The target is a polymerase nucleotidyl transferase domain-containing protein from unclassified Bacillota.

Target sequence: MGFRMPRAREREKMLDAALQRFLSGVVSTDVEQVIHFGSHAAGSVNSSSDIDLIVIRPTSLPFVHRADDLVDLFPPGTPVDLLVYTPEEWSHLSANRGFHKQAREEGRVIYDARRRGRASVAEPGGA

Starting nanobody, numbered sequentially along the chain: QVKLEESGGGLVQAGRSLRLSCAASEHTSSLSWMGWFRQAPGKERESVAVIYRYADGTSYADSVKGRFTISRDNAKKTLYLQMNSLKPEDTAVYYCAAKGFSTSSPVSWGQGTQVTVSS

Predicted starting complex, target first:
């Protein structure tokens, strides 16, 4: 049976809402891409699932501060794992390391600043 | 909050090696990331090496790439930093740090361990 527990459905709704709030706010930042992966992205949410995101931005901030402004785009207490890379770092990691193989193979680009600048014709509702 | 305790620091000659350990009160796989940071006298604390939960991903400061290796043993709840080819510029207090997954979770810090590299 593919039945999910009732608590998993409530968690998935909470994670969905938190992700939508984040995406609404990210458009005002220097973020270039957001990649969504993990159990939430796969639709296999359980009671301990987090939002798993790789964020690509051209930041000069030290590692521990790269996500500070992005964290504020989520409701407080959101169970999220933000992995923030520069475009250069991400290129090297994704080419040479299998540790994010799951993210590369299962992940979905859910935000891409380059496509926003070009692709309004393809969207039915047009903003 | 995870509690962190560093060990393994000391005085060492340039070109030699040290291995730092950080004991954690929780399984390291239940944390979003753990890392080593350092602070030399009169300088700001800087990231040295970070290990992420997923696929044992790692990130290093440019100044230590190829010389330092971060690793973890989840069964022992321990984070390691292997420091090879040490230079006087590596002299600092080294801190272990970790963060959970919640956007409200603060970074947890250890008390630090001194590494002094003599020429």

Nothing here is measured in a lab: structures and binding effects alike are computational predictions.

Problem: Up, down or flat: how do F101Y and T103L together, in the nanobody's CDR3, affect predicted binding?

Solution: Down, so the starting design remains the current lead. Originally, Phe101 touches target Asp81 and forms a backbone hydrogen bond with Val80, while Thr103 packs against target Val71, Phe74 and Thr78 and hydrogen-bonds to the backbone of Pro75, Gly77 and Thr78. Leucine lacks threonine's hydroxyl, but the variant cannot be placed reliably, and neither substitution can be blamed alone.

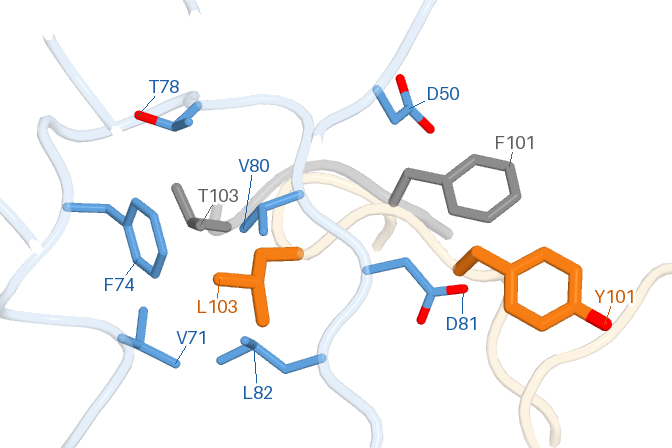
F101Y and T103L near target Phe74, Thr78, Val80 and Asp81, with old side chains gray, new ones orange and target residues blue. The close-ups each come from a single predicted structure, whose polar contacts are dashed; the description keeps to bonds found in a majority of the models.

Problem: What's the verdict on Y54W, in CDR2?

Solution: Neutral. Predicted binding barely moves, and tyrosine stays. Both rings rest on target Phe37. Tryptophan gives up the hydrogen bond to target Asp52 but reaches Asp81 and Leu83, apparently an even trade.

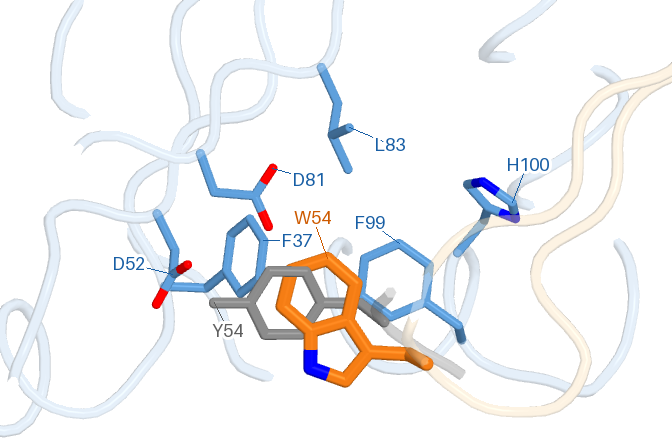
Y54W beside target Phe37, Asp52, Asp81 and Leu83.

Problem: Would you keep or drop F101I?

Solution: Keep it; predicted binding improves, making this the current lead. Isoleucine loses the backbone hydrogen bond to target Val80 but packs against Asp50, Pro79 and Val80 as well as Asp81. A compact, branched side chain seems to fit here better than a flat ring.

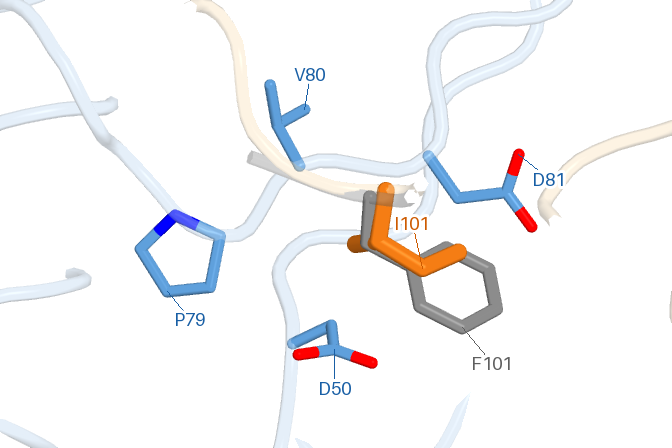
F101I with target Asp50, Pro79, Val80 and Asp81.

Problem: On this new background, does Y54W retain, exceed or fall short of the current lead's predicted binding?

Solution: It retains it, and the lead is unchanged. Tryptophan keeps tyrosine's contacts with target Phe37 and Phe99 and adds Asp52 and Leu83, but the nanobody's Tyr52 leaves target Tyr85, perhaps cancelling the gain.

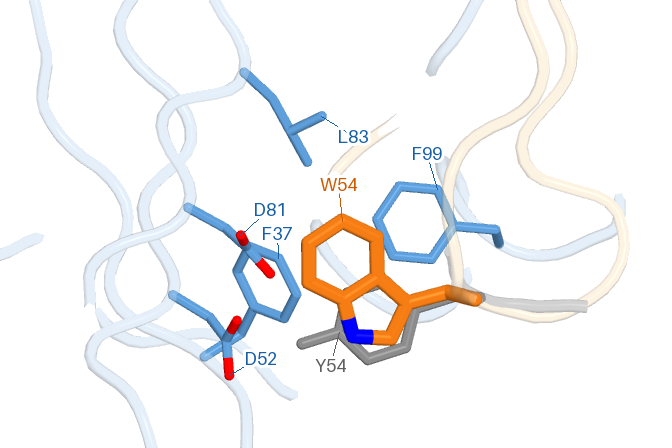
Y54W among target Phe37, Asp52, Leu83 and Phe99.

Problem: Are K99R and T103S together, in CDR3, predicted to strengthen or weaken binding?

Solution: Predicted to strengthen it, so both join the lead. Lys99 has no lasting contact, and arginine only grazes target Val71. Serine sheds threonine's packing but preserves its hydrogen bonds to the target's Pro75–Thr78 loop. Meanwhile, the nanobody's Ser102 gains a backbone hydrogen bond to target Val80, and Ile101 leaves target Pro79. This round cannot divide the credit between the substitutions.

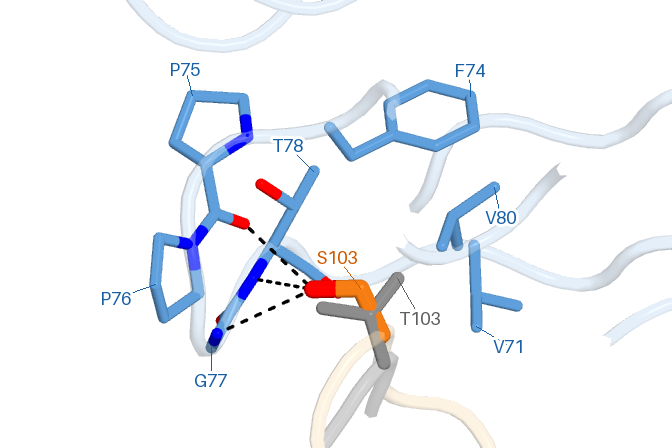
T103S against target Pro75, Gly77 and Thr78.

Problem: True or false: compared with the current lead, S103D changes predicted binding very little.

Solution: False; it deteriorates sharply, and serine stays. The variant has no dependable modelled position. Serine's hydroxyl can donate a hydrogen bond to the backbone carbonyls of the target loop, whereas charged aspartate cannot and would probably be repelled.

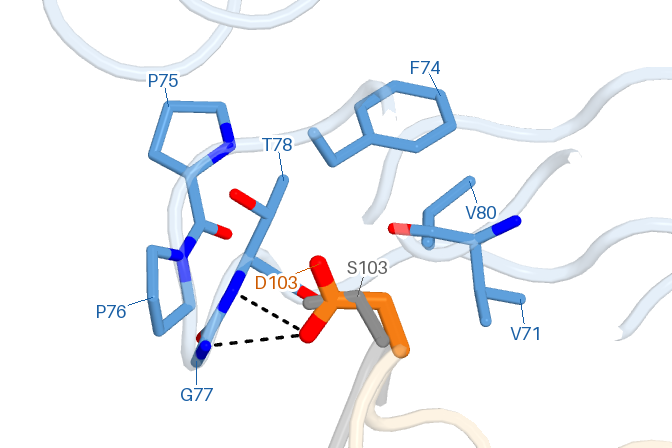
S103D beside target Pro75, Gly77 and Thr78.

Problem: Up, down or flat: what does Y52I, in CDR2, do to predicted binding?

Solution: Up, and it enters the lead. Tyrosine touches target Phe63, Leu83 and Tyr85; isoleucine keeps Leu83 and exchanges the other two for Phe99. The nanobody's Ser103 also settles against target Phe74 and Thr78. The smaller hydrophobic side chain may let the surfaces nest more closely.

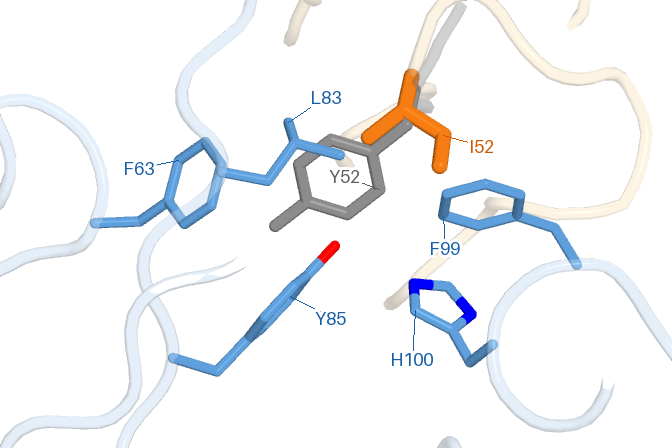
Y52I among target Phe63, Leu83, Tyr85 and Phe99.

Problem: What's the verdict on I101F?

Solution: Unfavourable, with much weaker predicted binding, so isoleucine stays. Phenylalanine recovers its backbone hydrogen bond to target Val80 but loses the packing on Asp50 and Val80. The nanobody's Arg53 also loses its salt bridge to target Asp50 and its packing on Asp81, suggesting that the ring disturbs this neighbour.

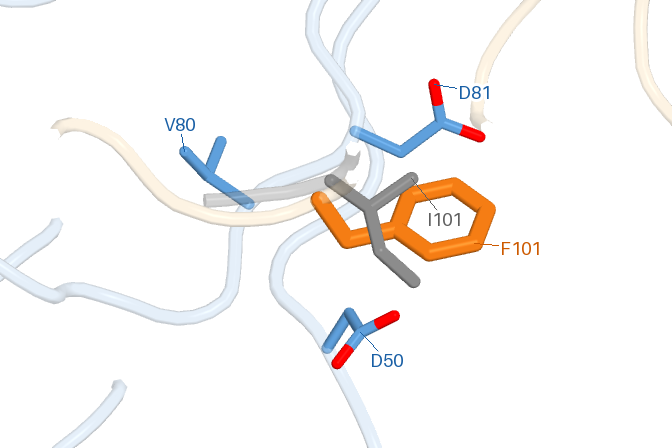
I101F with target Asp50, Val80 and Asp81.

Problem: Would you keep or drop V50D, in CDR2?

Solution: Drop it; predicted binding suffers badly. Valine lies against target Phe63, a hydrophobic pairing. No trustworthy complex emerges with aspartate, plausibly because burying a charge against that ring is costly.

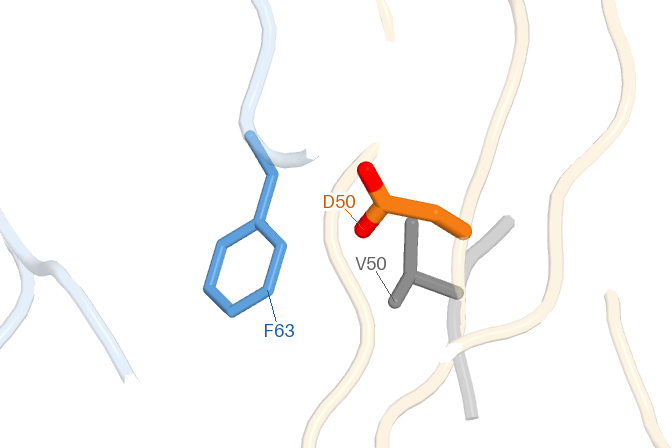
V50D next to target Phe63.

Problem: Does D56P, in CDR2, retain, exceed or fall short of the current lead's predicted binding?

Solution: It exceeds it and is carried forward. Proline keeps aspartate's contact with target Gly98 and adds a backbone hydrogen bond to His100. The nanobody's Ile52 and Tyr54 now touch His100 too, and Tyr54 trades target Phe99 for Gln102. Proline restricts the backbone, which may hold CDR2 in a shape that suits this surface.

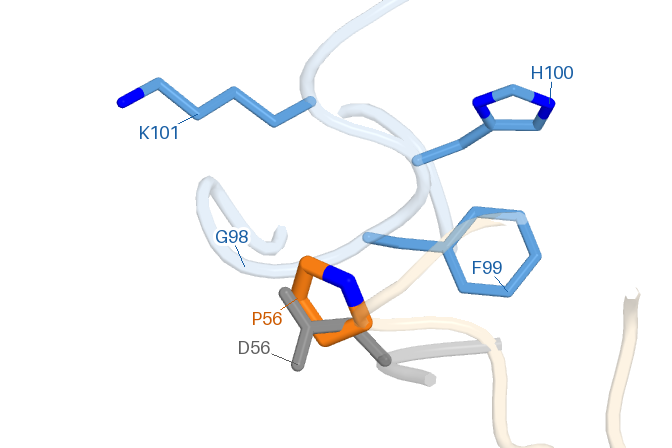
D56P alongside target Gly98, Phe99 and His100.

Problem: Is R99E predicted to strengthen or weaken binding?

Solution: Predicted to weaken it greatly, so arginine stays. In the current lead, Arg99 forms a salt bridge with target Asp68. Glutamate would turn that attraction into repulsion, a likely reason the variant finds no convincing placement.

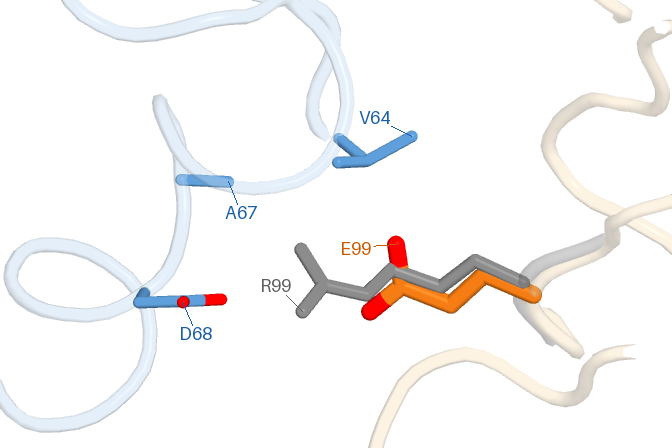
R99E laid onto the earlier design's pose, near target Val64, Ala67 and Asp68.

Problem: True or false: compared with the current lead, I52L changes predicted binding very little.

Solution: False; it declines, and isoleucine stays. Both isomers touch target Leu83, Phe99 and His100, so those contacts don't explain the result. Elsewhere, the nanobody's Arg53, Tyr54 and Ile101 lose packing on target Asp81, Gln102 and Asp50, respectively, although Ile101 gains a backbone hydrogen bond to target Val80. Leucine's different branching may nudge these neighbours.

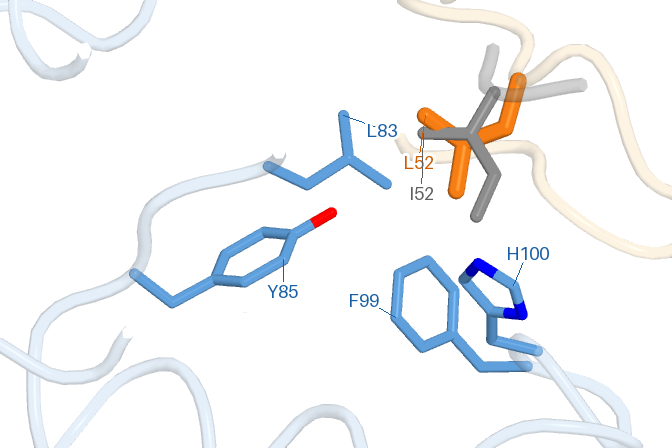
I52L with target Leu83, Phe99 and His100.

Problem: Up, down or flat: how do Y54D and A55P together, in CDR2, affect predicted binding?

Solution: Far down, and neither is kept. Tyr54 packs on target Phe37, Asp52, His100 and Gln102 and hydrogen-bonds to Asp52; aspartate forfeits all that and puts a negative charge beside Asp52. Ala55 only brushes target Lys101, while proline meets Phe37 and Ile54. The nanobody's Ile52, Arg53 and Pro56 also lose contacts. Repulsion is a plausible cause, but proline's share is unknown.

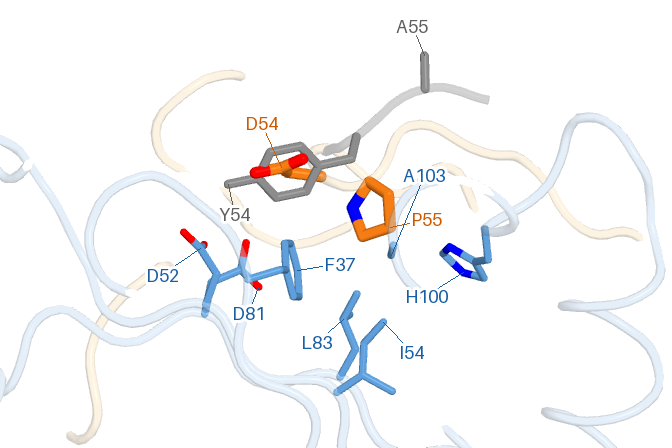
Y54D and A55P near target Phe37, Asp52, Ile54 and His100.

Problem: What's the verdict on Y54W, now that CDR2 carries Ile52 and Pro56?

Solution: Neutral. Predicted binding holds steady, and tyrosine stays. Tryptophan still packs on target Phe37 and Asp52, swaps His100 and Gln102 for Phe99, and hydrogen-bonds to Asp81 instead of Asp52. Either aromatic ring with a hydrogen-bond donor seems to serve.

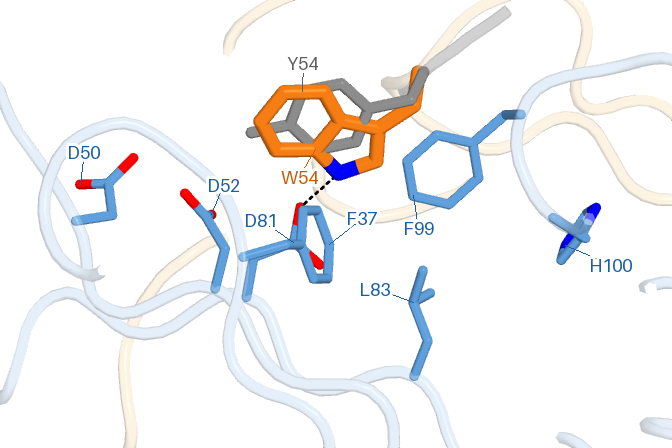
Y54W among target Phe37, Asp52, Asp81 and Phe99.

Problem: With Pro56 in place, would you keep or drop I101F?

Solution: Drop it; predicted binding falls steeply. Isoleucine touches target Asp50, Val80 and Asp81, but phenylalanine touches only Asp81. The nanobody's Arg53 again loses its packing on target Asp81, and Ser102 loses its backbone hydrogen bond to target Val80. The ring still appears to fit poorly.

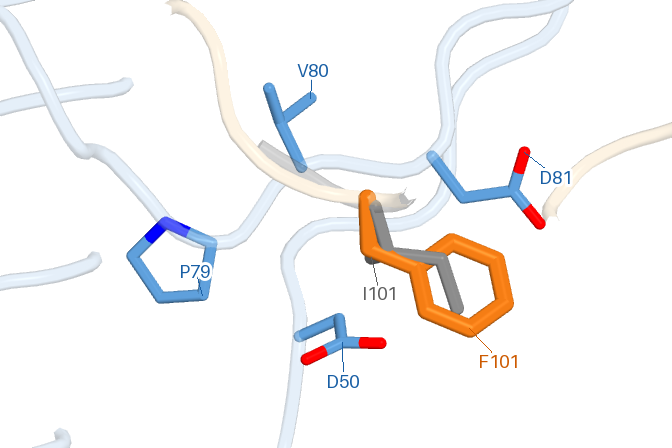
I101F beside target Asp50, Val80 and Asp81.

The best design overall carries Y52I, D56P, K99R, F101I and T103S, and is predicted to bind far better than the start, with a confidently modelled interface.

Final sequence: QVKLEESGGGLVQAGRSLRLSCAASEHTSSLSWMGWFRQAPGKERESVAVIIRYAPGTSYADSVKGRFTISRDNAKKTLYLQMNSLKPEDTAVYYCAARGISSSSPVSWGQGTQVTVSS

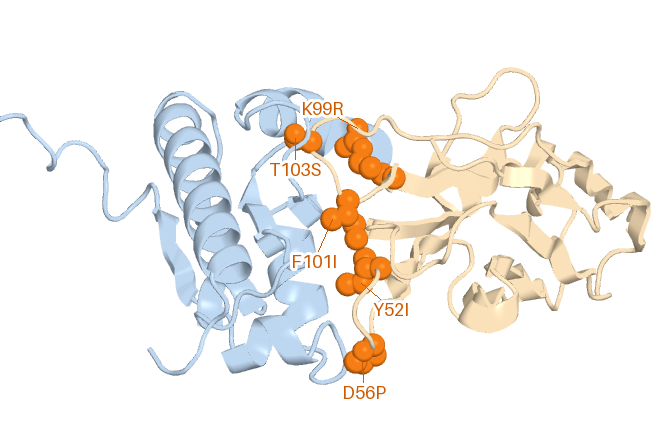
The final complex, with the target pale blue, the nanobody pale orange and side chains that differ from the start as orange spheres.

For this target, the predictions favor well-fitted hydrophobic side chains alongside positive charges that meet its aspartates. Nanobody Trp33, Phe37, Val50 and Trp109 cover target Phe63 and Val64. Nanobody Arg53 pairs with target Asp50, Asp52 and Asp81, and Arg99 with Asp68. Of these positions, only 50 and 99 were varied.

In CDR2, the predictions favor isoleucine at 52 against target Leu83 and Phe99, tyrosine or tryptophan at 54 against target Phe37, and proline at 56 beside target Gly98 and His100. In CDR3, they favor isoleucine at 101 against target Val80 and Asp81, and a small hydroxyl side chain at 103 for the backbone of the target's Pro75–Thr78 loop. They argue against phenylalanine at nanobody position 101, leucine or tyrosine at 52, and negative charge at 50, 99, 103 and probably 54.